# Mutating a minibinder against a DUF1491 family protein

The target is a bacterial DUF1491 family protein.

Target sequence: MRVTSELFVSALVRRIFSENGFAAVTRKGNAEAGAILIVVDRLDGTFDFYSPAPQAFFDDDAGQGDGGRLFEKTLEAVAREAVDKRLESEARMDPDFWVVDIEAEAGNVELPTAEPEHPRNPADDFFRL

Starting binder: GKLTEAEARRIAKEASKALYAELAKKARKEAGGDDPSVLISDAGIDELMDFQTELYQELQALL

Predicted complex (target, then binder):
Amino acid sequence: MRVTSELFVSALVRRIFSENGFAAVTRKGNAEAGAILIVVDRLDGTFDFYSPAPQAFFDDDAGQGDGGRLFEKTLEAVAREAVDKRLESEARMDPDFWVVDIEAEAGNVELPTAEPEHPRNPADDFFRL
Amino acid sequence: GKLTEAEARRIAKEASKALYAELAKKARKEAGGDDPSVLISDAGIDELMDFQTELYQELQALL
């Protein structure tokens, strides 16, 4: 049982509107498997950026309700320019991604995020640069 | 450049909210009442998302 990107995005948008928030799909991607990128307008002139977590498709018992999609916040409280550059970079790697813009004061957004089961070694992050 | 990105986003937000309100009203009417727990149908959310995508594409072309 696999949740498509389109189904995930539609459920996300519906939930945010049901909570009197605002979300907009600013770019549609591949309906089945397109990566989902989320831009959060913190409403203070800064933005957060979320991309799929490396284990976004891992599905334990706990993943049944969220469709097995997990996110990682990769930019926090940055200017719009940084988000635009990141989206440009993502487009070069995968042109079939989705973008969902969400408004959330102080970045308070309800997204399933990856909780590391094992804390990451800072040296590993350094190597990836 | 006549339209700023901020103005374009404000316009898109207001249009999206207006469409959502219309689709939510339609869903309640189709459910036969004023049940506030009926917010928007599956078809309605798809229509909203299509509208948003097209709107942002149009506004991006104006920037």
């Amino acid at each position: 049982m696999r949740v498509t990107s389109e189904l995930f995005v539609s459920a996300l948008v519906r939930r945010i509107f049901s909570e009197n928030g605002f979300a907009a799909v600013t770019r549609k991607g591949n309906a089945e498997a397109g990566a989902i990128l989320i831009v959060v307008d913190r409403l203070d002139g800064t933005f957060d950026f979320y991309s799929p977590a490396p284990q976004a498709f891992f599905d334990d018992d706990a993943g049944q309700g969220d469709g097995g999609r997990l996110f990682e916040k990769t930019l926090e409280a940055v200017a719009r320019e940084a988000v635009d550059k990141r989206l440009e970079s993502e487009a070069r790697m995968d042109p079939d991604f989705w973008v969902v813009d969400i408004e959330a004061e102080a970045g308070n957004v309800e997204l399933p995020t990856a909780e590391p089961e094992h804390p990451r070694n800072p040296a590993d992050d350094f190597f990836r640069l | 450049g006549k339209l700023t990105e901020a103005e374009a986003r404000r316009i898109a937000k207001e249009a999206s909210k207006a469409l959502y309100a219309e689709l939510a009203k339609k869903a309640r009417k189709e459910a036969g009442g004023d049940d506030p727990s009926v917010l928007i149908s599956d078809a309605g959310i798809d229509e909203l998302m299509d509208f948003q995508t097209e709107l942002y594409q149009e506004l991006q072309a104006l920037l």

The structures are computed, so read every effect on binding as a prediction rather than a measurement.

## 1. I40->P/I45->M

Carrying I40->P/I45->M, the binder is predicted to bind better than the starting design. In the binder's loop, P40 keeps the backbone hydrogen bond to target R14 but gives up isoleucine's packing there. On helix 2, M45 still lies against target V13 and R14, though no longer S10. Proline may stiffen the loop, but neither mutation can be credited alone. Both carry forward.

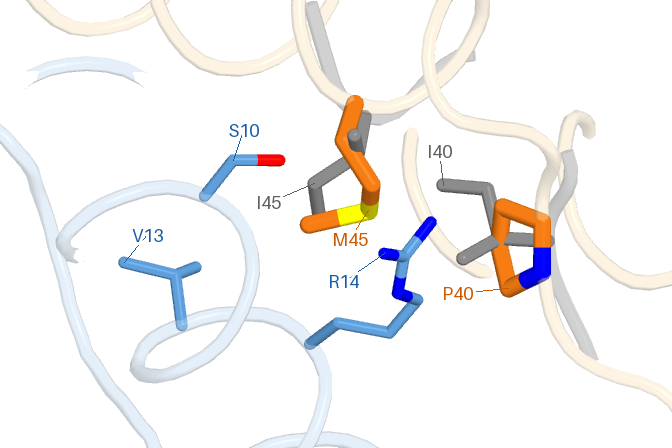
I40->P/I45->M, with old side chains in gray, new ones in orange, and target S10, V13 and R14 in blue. In every panel, a dashed line is a polar contact in that particular model; the text counts only contacts that most of the models share.

## 2. K13->N

Judged against the best design so far, K13->N confers diminished predicted binding. On binder helix 1, K13 rests against target F22 and E103 and forms a salt bridge with the latter. Asparagine keeps the F22 contact but offers E103 only a neutral hydrogen bond, which suggests that lysine's charge and reach matter. K13 stays.

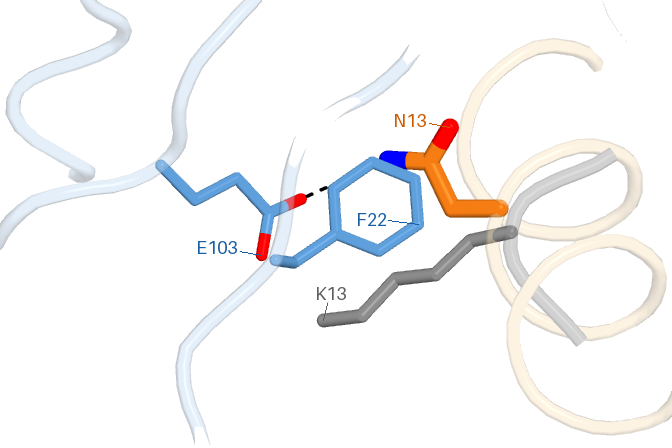
K13->N beside target F22 and E103.

## 3. T53->E

T53->E makes the design a far poorer binder in the model. On binder helix 2, T53 shares a backbone-to-backbone hydrogen bond with target V25. Glutamate gains a salt bridge to target K28, but the binder shifts, losing both the V25 bond and the loop's bond to target R14. A longer, charged side chain probably does not fit this close approach, and T53 is retained.

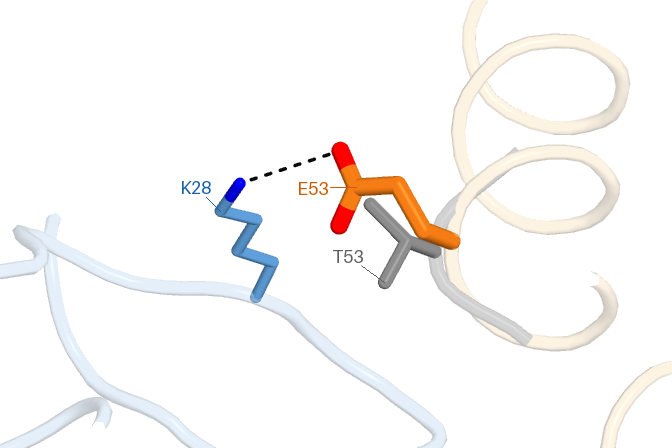
T53->E near target K28, with the old binder laid onto the new pose.

## 4. R9->P

R9->P is expected to render the binder less sticky toward the target. R9, on binder helix 1, sits near the like-charged target R80, whereas proline makes no lasting contact. Removing a repulsion does not explain the decline; proline's tendency to disrupt helices may. The mutation is dropped.

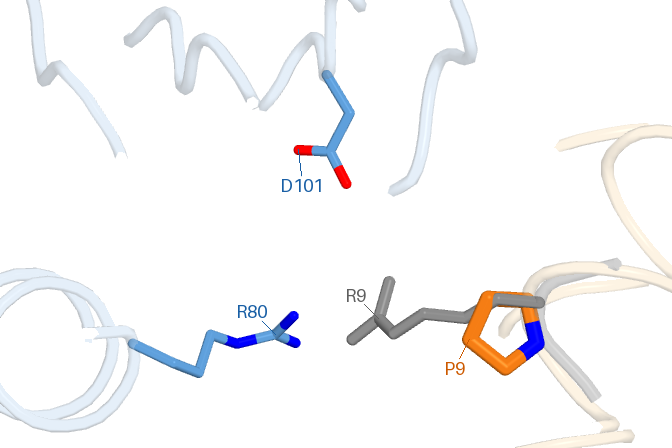
R9->P with target R80 and D101.

## 5. R9->K

Following R9->K, the complex is predicted to be more stable. The charge is unchanged, but where arginine sat near target R80, lysine forms salt bridges with target D41 and E103. The benefit plausibly comes from placing that charge among acidic partners. K9 joins the best design so far.

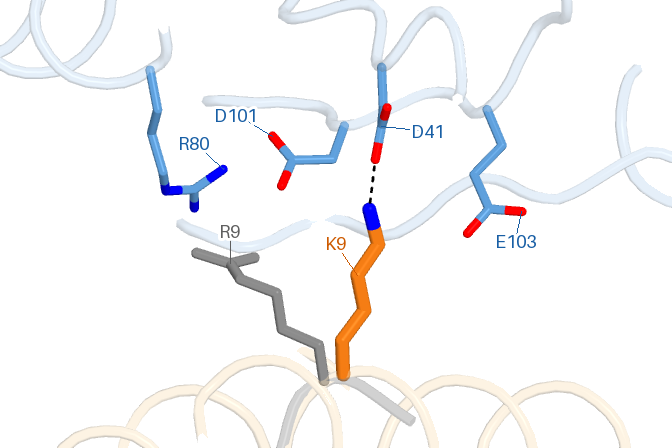
R9->K among target D41, R80, D101 and E103.

## 6. K13->M/L48->V

With K13->M/L48->V, the binder is modelled to bind far worse than the best design so far. M13 spreads over target F22, A23, A24, D101 and E103 but cannot make lysine's salt bridge. On binder helix 2, the shorter V48 loses leucine's contact with target F17, and the binder as a whole repositions. Either mutation could be responsible, and neither is kept.

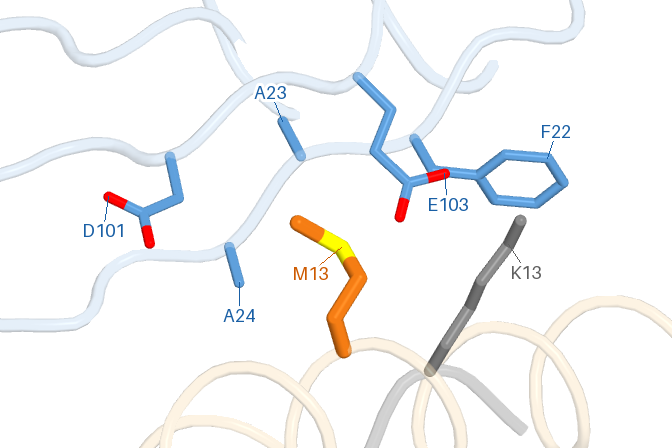
K13->M with target F22, A23, A24, D101 and E103.

## 7. E5->N/D46->L

Compared with the best design so far, E5->N/D46->L confers improved computed binding. Position 5, on binder helix 1, has no consistent partner before or after. On helix 2, D46 held a negative charge near target E6, and leucine instead packs against that residue. Binder M49 also picks up target W98. Relief of charge repulsion is a likely contributor, and both mutations carry forward.

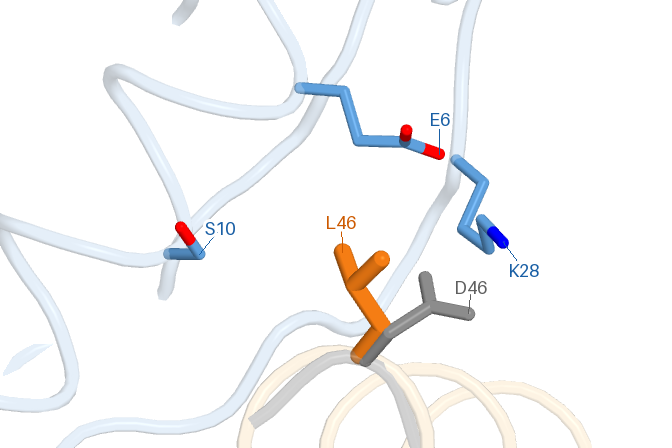
D46->L near target E6, S10 and K28.

## 8. N5->E

N5->E makes the design a roughly equivalent binder in the prediction. Unlike asparagine, the restored glutamate forms a salt bridge with target R80, while binder K9 loses its bridge to target E103. This reversion leaves L46 in place, so it points to D46->L as the source of the previous gain. N5 stays.

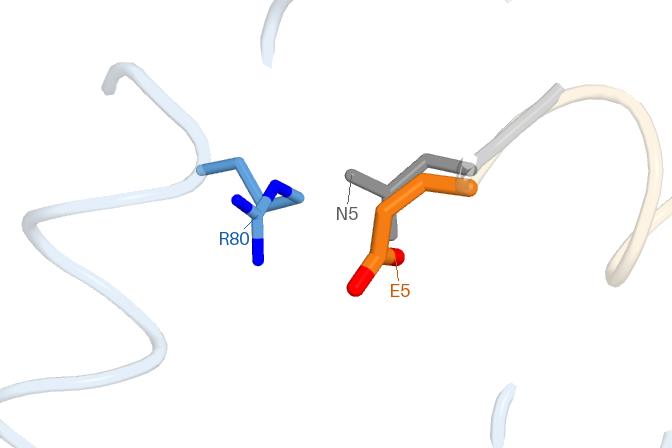
N5->E beside target R80.

## 9. L46->I/T53->A

After L46->I/T53->A, the modelled complex is about equally stable. Isoleucine lies against target E6 as leucine does. Alanine loses threonine's additional hydrogen bond to target V25, yet preserves the bond between the backbones and the contact with target K28. Small size thus seems more important at binder position 53 than the hydroxyl. Neither mutation is adopted.

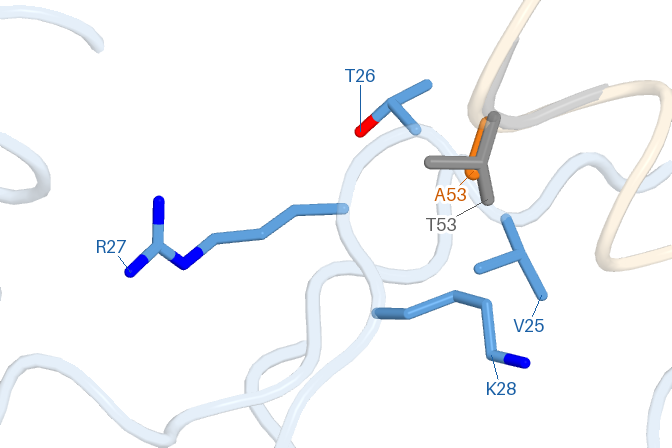
T53->A alongside target V25, T26, R27 and K28.

## 10. M45->Q/D50->Q

In the model, M45->Q/D50->Q renders the binder much less sticky. Q45 touches target S10 and R14 but leaves the nonpolar V13 that methionine covered. Further along binder helix 2, Q50 reduces a salt bridge with target K28 to a hydrogen bond. Both losses could matter, and this mutant cannot separate them. M45 and D50 remain.

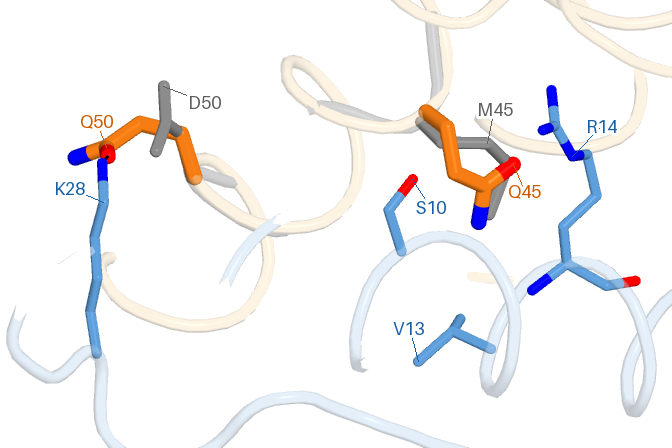
M45->Q/D50->Q with target S10, V13, R14 and K28.

## 11. Y20->D

Carrying Y20->D, the binder is predicted to bind worse than the best design so far. Both residues reach target F17 from binder helix 1, but a small, charged carboxylate is probably a poorer neighbor for that ring than tyrosine's broad aromatic surface. Y20 stays.

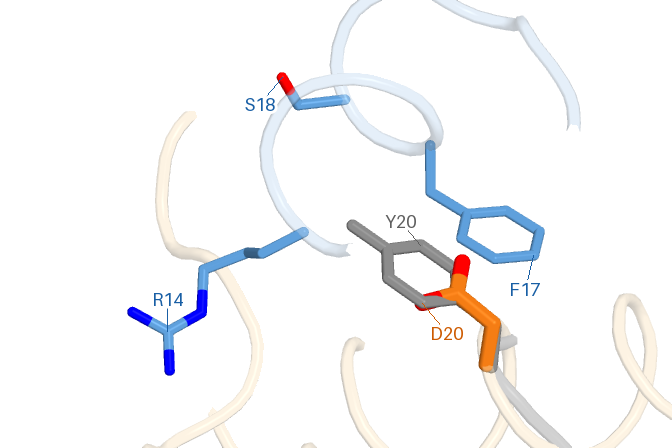
Y20->D near target R14, F17 and S18.

## 12. K13->V/M45->Y

Judged against the best design so far, K13->V/M45->Y confers greatly diminished predicted binding. Valine still touches target F22 but loses E103 and its salt bridge. The bulky Y45 keeps target R14 but loses target V13, and binder loop residues L39 and P40 let go of R14. With two regions disturbed, the cost cannot be assigned to one mutation. Both are dropped.

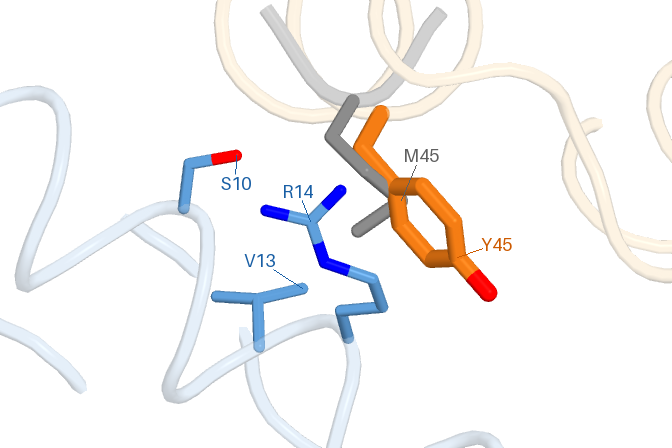
M45->Y beside target S10, V13 and R14.

## 13. A12->H

Relative to the best design so far, A12->H is predicted to make a better binder. On binder helix 1, alanine only grazes target F22, and histidine lightly brushes both F22 and A24. The larger side chain may fill some space at the rim, but such faint contacts do not really explain the gain. H12 carries forward.

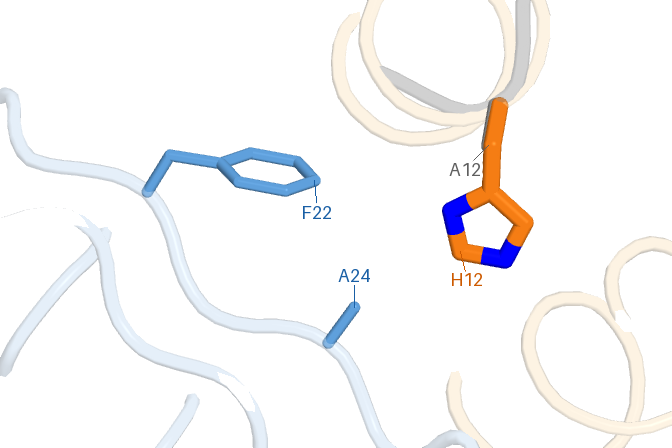
A12->H near target F22 and A24.

## 14. K9->R

K9->R leaves the modelled binder about as sticky as before. Lysine bridges to target D41 and E103, and arginine to E103 alone. In this background, then, arginine finds an acidic partner, which it lacked just before mutant 5. Where the positive charge lands may count for more than which residue supplies it. K9 is retained.

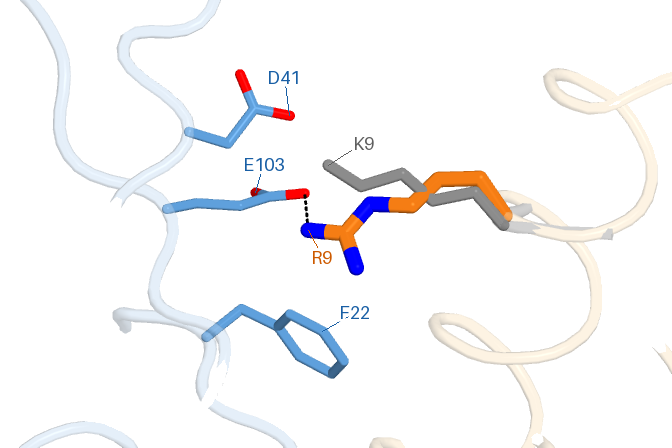
K9->R with target F22, D41 and E103.

## 15. N5->E/M49->I

Following N5->E/M49->I, the complex is expected to be about as stable. Binder position 5 holds no contact with either residue this time, so the R80 bridge of mutant 8 looks unreliable. On binder helix 2, I49 keeps methionine's contacts with target S10 and V25 but not V9 and W98, apparently at little cost. Neither mutation is kept.

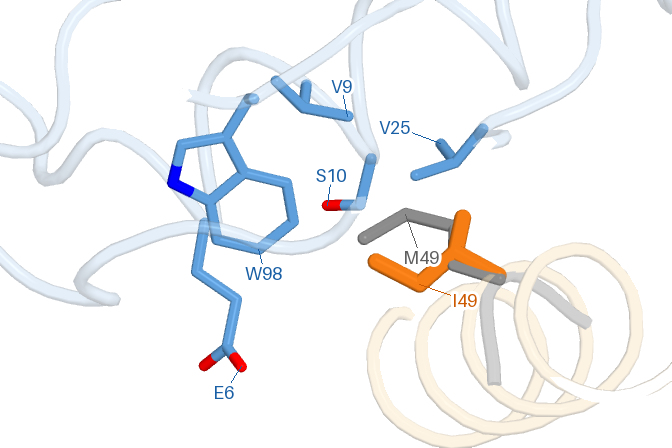
M49->I among target E6, V9, S10, V25 and W98.

## 16. Y20->V/Y56->Q

With Y20->V/Y56->Q, the binder is computed to bind worse than the best design so far. V20 still meets target F17, and Q56, on binder helix 2, still meets target T26. The unchanged partners do not explain the result, although losing either aromatic ring could thin the packing. Both tyrosines stay.

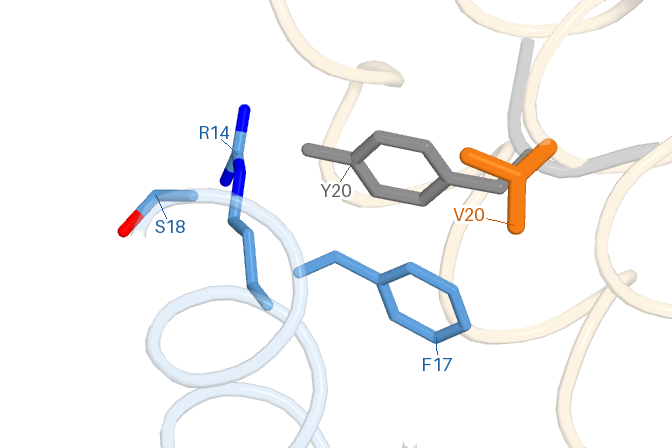
Y20->V beside target R14, F17 and S18.

## 17. L46->I/M49->I

Against the best design so far, L46->I/M49->I confers essentially no change in predicted binding. I46 maintains the packing against target E6, while I49 again keeps target S10 and V25 and loses V9 and W98. Binder D50 also comes near the like-charged E6. Both positions seem tolerant of a similar nonpolar residue, and neither mutation is adopted.

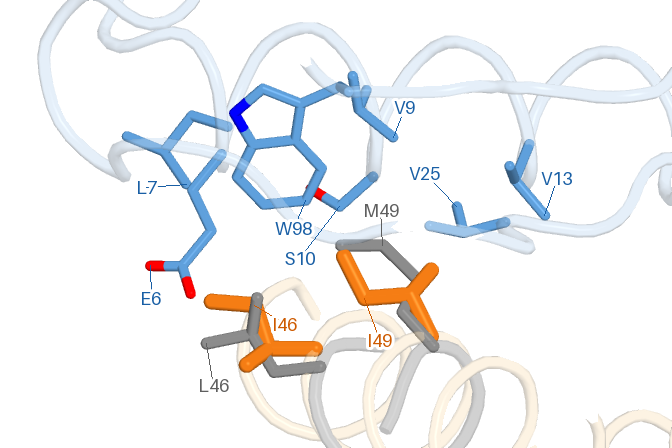
L46->I/M49->I with target E6, L7, V9, S10, V13, V25 and W98.

## The best design and what the predictions favor

The best design overall is mutant 13, which carries E5->N/R9->K/A12->H/I40->P/I45->M/D46->L. It is predicted to bind far better than the start, and its interface is modelled with confidence.

Final binder: GKLTNAEAKRIHKEASKALYAELAKKARKEAGGDDPSVLPSDAGMLELMDFQTELYQELQALL

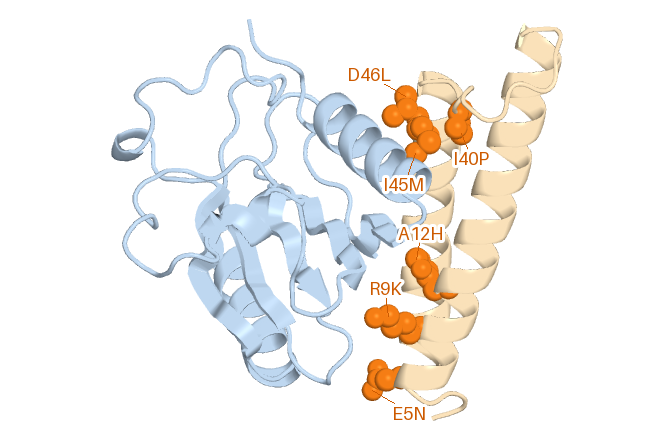
The whole final complex, with the target in pale blue, the binder in pale orange, and side chains that differ from the start as orange spheres.

On binder helix 1, the predictions favor positive charge facing the target's acidic patch: lysine at 13 for E103, and lysine at 9 for D41 and E103, with arginine comparable at 9 in the final background. They also favor tyrosine at 20 against target F17 and, for unclear reasons, histidine at 12.

In the loop and helix 2, the favored binder surrounds target R14 with the P40 backbone, a D42 salt bridge and M45, which also covers target V13. P40 and M45 are supported as a pair. Nonpolar side chains suit binder positions 46 and 49, and isoleucine serves at either. Binder Q52 and a small residue at 53, threonine or alanine, hydrogen-bond to the backbone of the target strand around V25. Binder D50 pairs with target K28 and binder Y56 rests on target T26, though neither is tested alone.

The predictions argue against proline at binder position 9, losing the charge at 13, aspartate at 20 or 46, and glutamate at 53. Glutamine or tyrosine at 45 and valine at 48 also warrant caution, although each appears only alongside another mutation.